This site asks a binder to cover greasy side chains while also satisfying the exposed backbone of a strand and the charges around the edges. The target is an esterase/lipase from an unclassified Methylibium, and the binder is a 65-residue miniprotein.

Target sequence: MSLGAMVALAWAHAQPRELAAAVLINTSLRPFGAFHQRLRPSQYATLLRLALSDADAAEWERSILAMTSRRCFEEAEHDALLGAWTAWRRECPVSRANALRQLLAAARFRAPPLRPPVPLLVLASARDALVDPHCSRRLAQAWALPIAEHPTAGHDLPLDDGPWVAQQVERFVCTSKAL

Starting binder: SMKEFFKSLKKILKKAFGTSNVQFNKDGSSFVVLFFSSEDAKERYEKWAKANGVPIPKPFPEFLN

Structure prediction before any mutation:
């Protein structure tokens, strides 16, 4: 679910002085992009299996990492990441009903009709296997926002190349001094 | 690491806006980074987001090494 993005955009619209800036990373919003771009068909089977199965926390997190990351992890780093994510999921489980509800909400969520009156940066991953980068391109075009595209990262862009993300944010805030 | 990424974002925010109040939101299929104007603004957002069904984000998991 893009509930976090929906709530963040609503807050930016309602309380613009509370935010200095926001960064939208691989965001899927209606009407920016067709449904099959907002959720790529190559992932439907995996998402359906996760929604319908009794996958334990470890299997769930392994599947999410495989869908969302293009990074080649060393084995120790891979195991540590999955261990930490699995522990978090066991502490904060999401029911199947909530997972389905979140998926349906993400597929139906519409952007507000007007751009929020806060500085916004759009980051997209060209190799995102979950959300087509056309979604971010259309969003940036519609709201006349700066956009930067990572050529090889997956959907979880900060995981795949956090330093690149930090660099783009720094460039954005330095050129947006009127903030 | 995600810890280093978050640290870098805080440095950028402090340099640009004089505060280090940042939230990284990893809910559903979207990632949003919010740069708040103050710690009070961040707290107000967190209360409002929780009331609207967005869980308060846990700190990023750290690699065990």
């Amino acid at each position: 679910m893009s509930l976090g993005a929906m709530v963040a955009l609503a807050w930016a619209h309602a309380q613009p002085r509370e935010l200095a800036a926001a960064v939208l990373i691989n965001t899927s919003l209606r009407p920016f992009g067709a449904f099959h771009q907002r959720l790529r068909p190559s992932q439907y089977a995996t998402l359906l299996r996760l929604a319908l199965s009794d996958a334990d926390a470890a299997e769930w997190e392994r599947s999410i990492l495989a869908m969302t990351s293009r990074r080649c992890f060393e084995e120790a780093e891979h195991d540590a990441l999955l261990g930490a994510w699995t522990a978090w999921r066991r502490e904060c489980p999401v029911s199947r009903a909530n997972a389905l509800r979140q998926l349906l909400a993400a597929a139906r969520f519409r952007a507000p009709p007007l751009r929020p009156p806060v500085p916004l940066l759009v980051l997209a991953s060209a190799r995102d296997a979950l959300v087509d980068p056309h979604c971010s391109r259309r969003l940036a075009q519609a709201w006349a926002l700066p956009i930067a595209e990572h050529p090889t990262a997956g959907h979880d862009l900060p995981l795949d190349d956090g330093p690149w993300v930090a660099q783009q944010v720094e460039r954005f805030v330095c050129t947006s001094k009127a903030l | 690491s995600m810890k280093e990424f978050f640290k870098s974002l805080k440095k950028i925010l402090k340099k640009a806006f004089g505060t280090s109040n940042v939230q990284f939101n990893k809910d559903g299929s979207s990632f949003v980074v919010l740069f708040f104007s103050s710690e009070d603004a961040k707290e107000r957002y967190e209360k409002w987001a929780k009331a609207n069904g967005v869980p308060i984000p846990k700190p990023f998991p750290e690699f065990l090494n």

All structures and binding outcomes here are computational estimates, and none has been measured.

The binder's second strand pairs with the target's backbone from Ala20 to Ile25. Its first helix lies along the target's Pro158 to Val173, and its second covers the target's Val7, Ala8 and Trp11. Each mutant is made from the baseline, the best design so far, and judged against it.

Q: What happens with serine in place of Phe5, threonine in place of Asn25 and valine in place of Lys26?

A: No real change in binding is expected, so the baseline stays. Phe5 lay against the target's Pro158, Gly162 and Val165, whereas serine meets Pro163. Valine loses the salt bridge to the target's Asp156, and threonine makes no lasting contact. The binder shifts and finds other contacts, which may compensate.

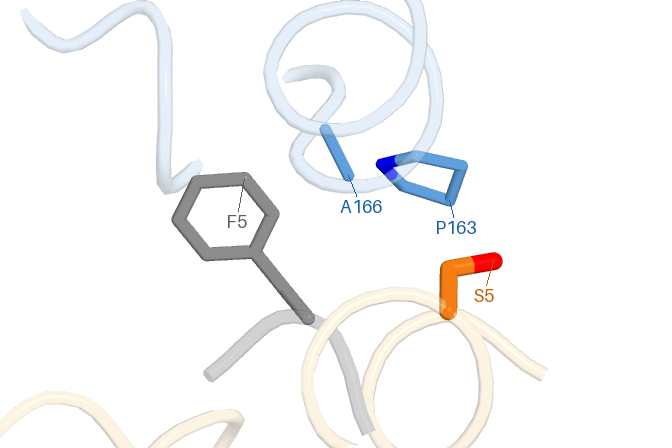
Serine in place of Phe5 near the target's Pro163 and Ala166, with the old binder overlaid on the new pose, the old side chain gray, the new one orange and target residues blue. The close-ups each come from a single predicted structure, whose polar contacts are dashed; the text follows the consensus of the predictions, so the two can differ.

Q: What about tyrosine in place of Phe17 and threonine in place of Ser37?

A: This pair is expected to help, and both enter the baseline. Tyrosine keeps the ring against the target's Ala20 and Val173. Threonine retains backbone bonding to the target's Glu18 and, with its extra methyl group, nestles against Glu18, Leu19 and Ala20. That snugger fit may explain the gain, though neither replacement is tested alone.

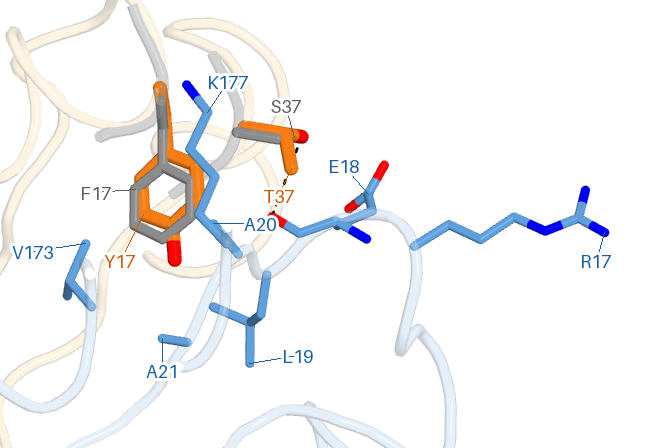
Threonine in place of Ser37 and tyrosine in place of Phe17, with the target's Arg17 to Ala21, Val173 and Lys177.

Q: How does the binder fare with phenylalanine in place of Met2 and aspartate in place of Ser30?

A: Predicted binding is about level, and neither is kept. Phenylalanine touches the target's Pro158 as methionine did. Aspartate hydrogen-bonds to the target's Ser2, which serine only grazed, but an exposed bond may merely replace one to water.

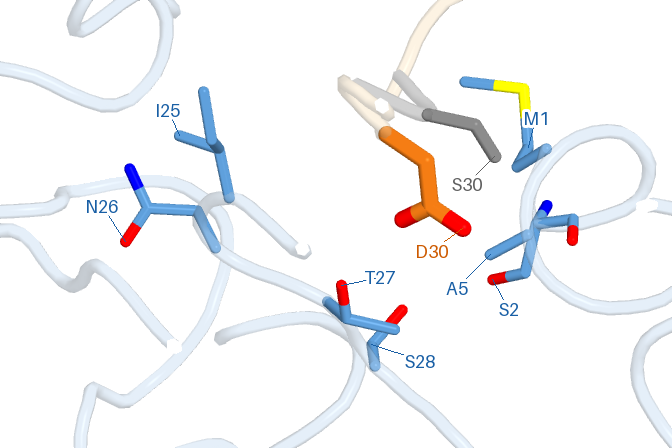
Aspartate in place of Ser30, near the target's Met1, Ser2 and Ala5.

Q: And with methionine in place of Phe5, tyrosine in place of Thr37 and arginine in place of Glu62?

A: These are expected to make little difference, leaving the baseline as it is. Methionine covers the same patch as Phe5, and tyrosine preserves the backbone pairing with the target's Glu18. Arginine forms a salt bridge with the target's Glu61 but sits near its Arg89, so attraction and repulsion may cancel.

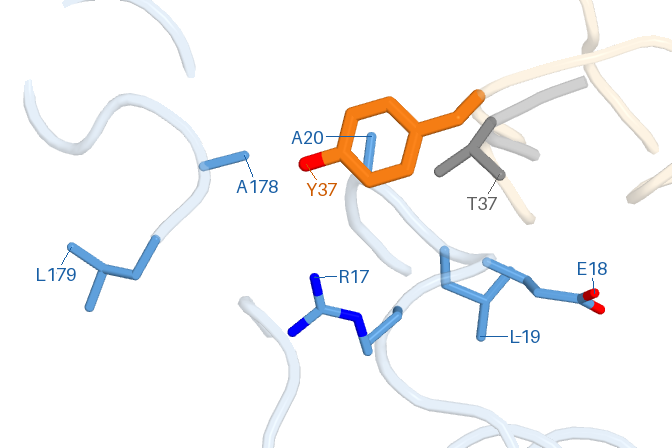
Tyrosine in place of Thr37, beside the target's Arg17 to Ala20.

Q: What follows from leucine in place of Ser30, isoleucine in place of Phe36 and leucine in place of Arg44?

A: The set is expected to hurt badly and is dropped. Leu30 reaches the target's Ser2 and Thr27, and Ile36 adds its Trp11, but Leu44 cannot keep arginine's salt bridge to the target's Glu18. The binder shifts, also breaking the bridge from Lys26 to the target's Asp156. The extra greasy contact apparently cannot offset these changes.

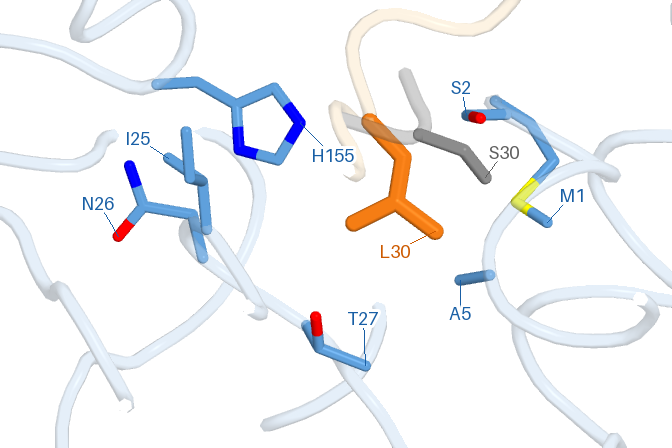
Leucine in place of Ser30, near the target's Ser2, Thr27 and His155.

Q: What of tyrosine in place of Met2, tyrosine in place of Arg44 and leucine in place of Tyr45?

A: Together they are expected to hurt, so the baseline holds. Tyr2 gains a hydrogen bond to the target's Asp156. However, Tyr44 gives up the bridge to the target's Glu18, and Leu45 leaves the target's Val7 and Ala8 for Gln15 and Glu18, while still touching Trp11. Leucine probably suits those polar neighbours poorly.

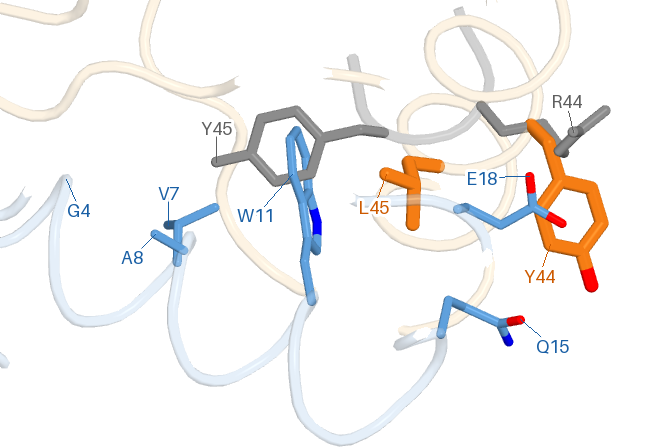
Leucine in place of Tyr45 and tyrosine in place of Arg44, with the target's Val7, Ala8, Trp11, Gln15 and Glu18.

Q: What do methionine in place of Leu9, tryptophan in place of Phe35 and glutamine in place of Lys58 do?

A: They are expected to hurt and are set aside. Methionine adds the target's Ala166 to Val169. Tryptophan keeps the strand pairing and spreads to the target's Phe172, but leaves Val169, while glutamine only brushes the Trp88 that lysine lay against. The larger ring may displace its neighbours, since binder Ile12 loses the target's Val173.

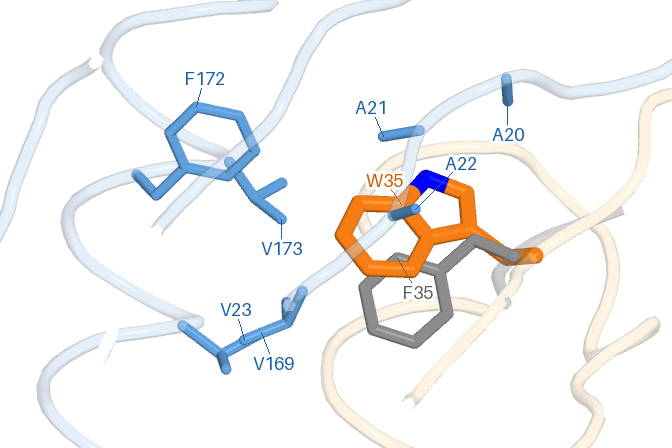
Tryptophan in place of Phe35, among the target's Ala20 to Val23, Val169, Phe172 and Val173.

Q: How about phenylalanine in place of Leu9 and valine in place of Glu62?

A: This mutant is expected to hurt binding and is not kept. Like methionine, phenylalanine reaches the target's Ala166 as well as Val169, but binder Phe5 and Ile12 each lose contact, hinting that a longer side chain disturbs the helix's seating. Valine also gives up glutamate's contact with the target's Trp88.

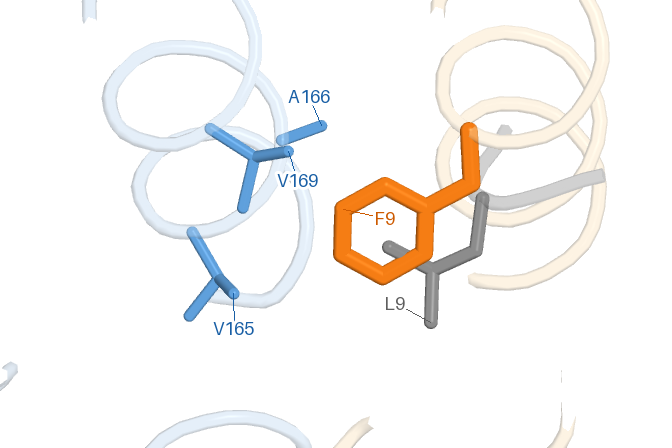
Phenylalanine in place of Leu9, facing the target's Val165, Ala166 and Val169.

Q: What comes of aspartate in place of Ile12, methionine in place of Phe36 and leucine in place of Glu62?

A: They are expected to hurt severely and are discarded. No reliable bound arrangement emerges, so only the old contacts offer clues. Phe36 touched the target's Leu19, and Glu62 its Trp88. Ile12 covered the target's Ala166, Val169 and Val173 beside Glu170, where aspartate would plausibly suffer both burial and repulsion.

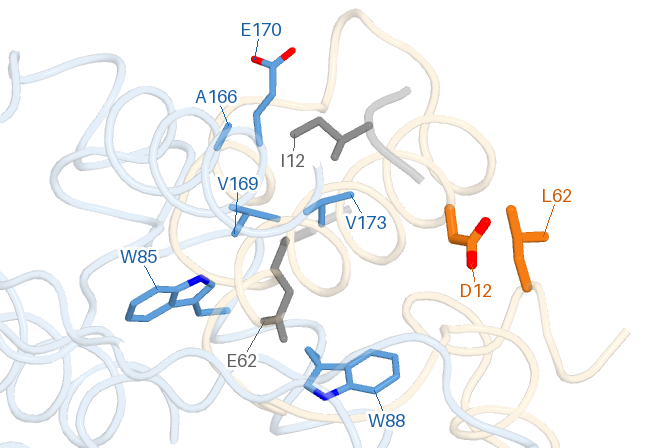
Leucine in place of Glu62 and aspartate in place of Ile12, overlaid on the earlier pose near the target's Trp88, Val169 and Glu170.

Q: What happens with proline in place of Ser30 and tyrosine in place of Arg44?

A: The pair is expected to hurt greatly, and the baseline stays. The model cannot place this binder with confidence. Proline lacks a backbone NH and may distort the start of the pairing strand, while tyrosine removes the charge facing the target's Glu18.

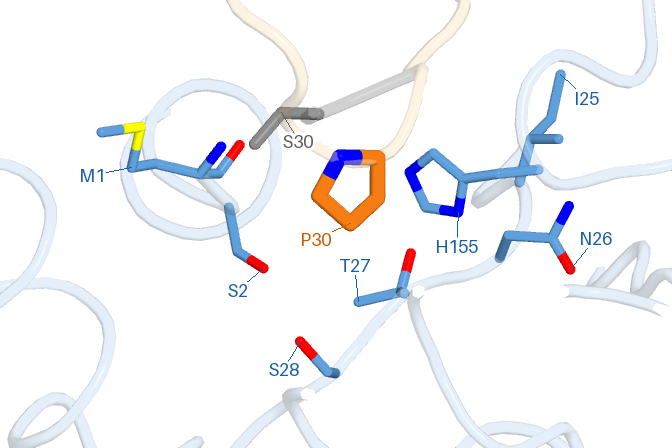
Proline in place of Ser30, near the target's Ser2, Ile25 and His155.

Q: And with arginine in place of Ile12 and arginine in place of Ala41?

A: These are expected to hurt heavily, and neither is retained. The original residues touched the target's Glu170 and Glu18 respectively, so positive charges might seem suitable, yet no trustworthy complex results. Position 12 probably needs to stay nonpolar, and position 41 may have little room.

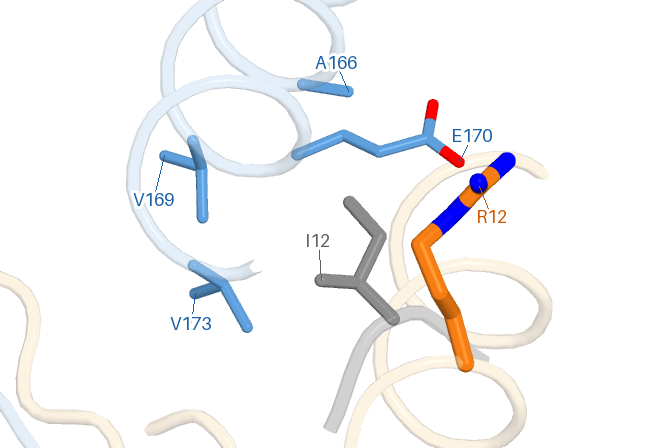
Arginine in place of Ile12, overlaid on the earlier pose beside the target's Ala166, Val169, Glu170 and Val173.

Q: What about leucine in place of Tyr17, of Phe35 and of Ala41?

A: This combination is expected to hurt sharply and is dropped. Its position on the target is uncertain. Leucine may underfill the spaces where Tyr17 met the target's Ala20 and Val173 and Phe35 met its Ala21 and Val169, while crowding position 41.

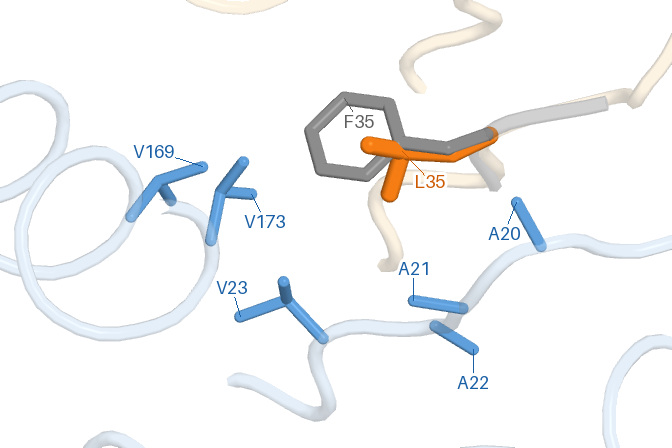
Leucine in place of Phe35, near the target's Ala21, Val169 and Val173.

Q: How do glutamine in place of Asn25, phenylalanine in place of Trp48 and aspartate in place of Leu64 fare?

A: They are expected to help, and all join the baseline. The longer glutamine hydrogen-bonds to the backbone of the target's Gly4, which asparagine scarcely reached. Phenylalanine releases the target's Ala10 but still covers Val7 and Trp11. Position 64 makes no steady contact either way. The new bond or the smaller ring could be responsible.

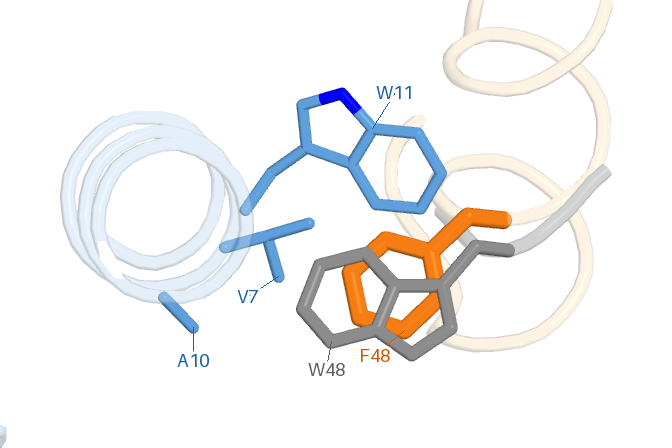
Phenylalanine in place of Trp48, with the target's Val7, Ala10 and Trp11.

Q: What follows from glycine in place of Ala16 and glutamate in place of Tyr17?

A: The two are expected to hurt and are not kept. Both positions lose the target's Val173, and position 17 also lets go of its Ala20 and Lys177. This probably uncovers a greasy patch, and glycine may loosen the helix.

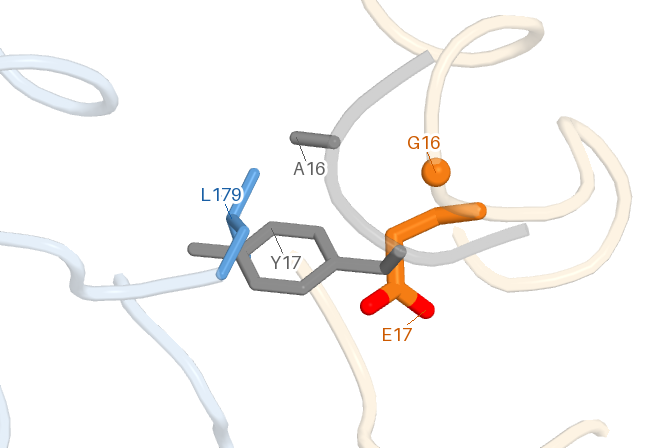
Glutamate in place of Tyr17 and glycine in place of Ala16, with the old binder overlaid on the new pose and the target's Leu179 drawn.

Q: What of asparagine in place of Ile12 and histidine in place of Asp27?

A: These are expected to hurt, so the baseline stands. Asparagine keeps only the target's Glu170, abandoning Ala166, Val169 and Val173, which again suggests that position 12 should be hydrophobic. Histidine trades a hydrogen bond to the target's Gly4 backbone for contact with its Leu3.

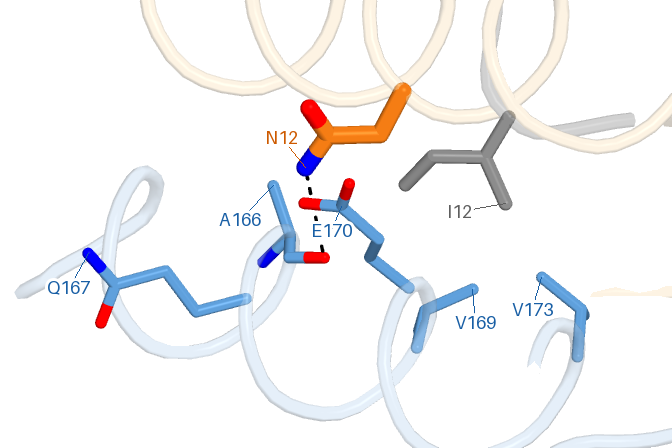
Asparagine in place of Ile12, facing the target's Ala166, Val169, Glu170 and Val173.

Q: What do alanine in place of Leu13, asparagine in place of Leu34 and lysine in place of Pro61 do?

A: The set is expected to help and becomes the baseline. Position 13 stays clear of the target, asparagine keeps the target's Leu19 but loses Ala8, and lysine leaves its Ala84. These local contacts do not explain the gain. It may be indirect, as binder Lys15 now forms a salt bridge with the target's Glu170 and touches Cys174.

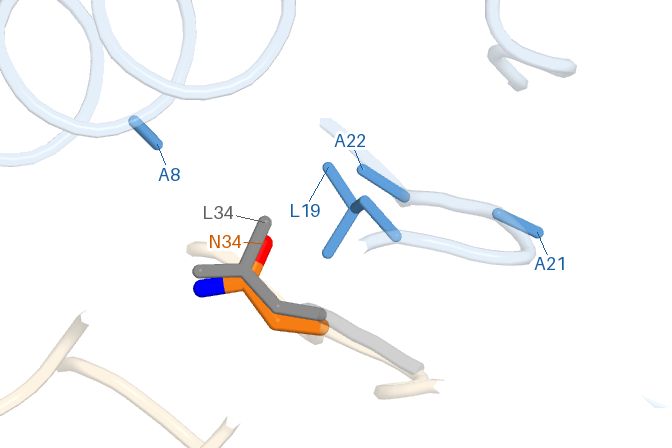
Asparagine in place of Leu34, near the target's Ala8, Leu19, Ala21 and Ala22.

Q: How about tyrosine in place of Phe6 and serine in place of Asn21?

A: Predicted binding is essentially unchanged, and neither is kept. Neither position holds a steady contact with the target before or after, and a few contacts lost elsewhere seem to matter little.

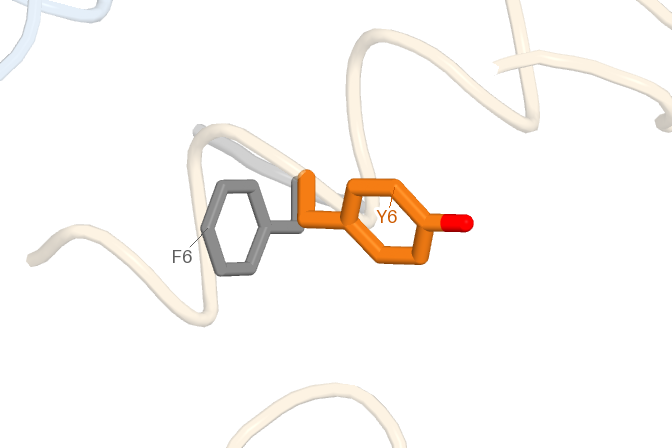
Tyrosine in place of Phe6, with no target residue close enough to draw.

The best design carries Ala13, Tyr17, Gln25, Asn34, Thr37, Phe48, Lys61 and Asp64. Its interface is confidently modelled, and it is expected to bind far better than the start.

Final binder: SMKEFFKSLKKIAKKAYGTSNVQFQKDGSSFVVNFFTSEDAKERYEKFAKANGVPIPKPFKEFDN

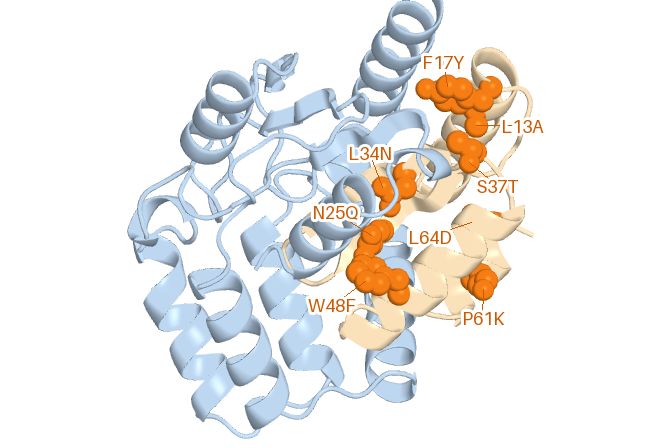
The final complex, with the target pale blue, the binder pale orange and side chains that differ from the start as orange spheres.

The predictions favor a binder whose residues 31 to 37 follow the target's backbone from Ile25 to Glu18, with hydrophobic cover on both sides. On one side, the target's patch around Val169 and Val173 suits Ile12, Ala16 and the rings of Tyr17 and Phe35. On the other, the target's Val7 and Trp11 suit the aromatic Tyr45 and Phe48. At the edges, the favored design pairs Arg44 with the target's Glu18 and Lys15 with its Glu170, and fits Thr37 against its Leu19 and Ala20. Binder positions 5 and 26 appear more forgiving.

Because the replacements come in groups, individual blame is an inference. Still, the predictions argue against polar or charged residues at binder position 12, losing the ring at 17 or the charge at 44, resizing Phe35, enlarging Leu9 or Ala41, and putting proline or leucine at 30.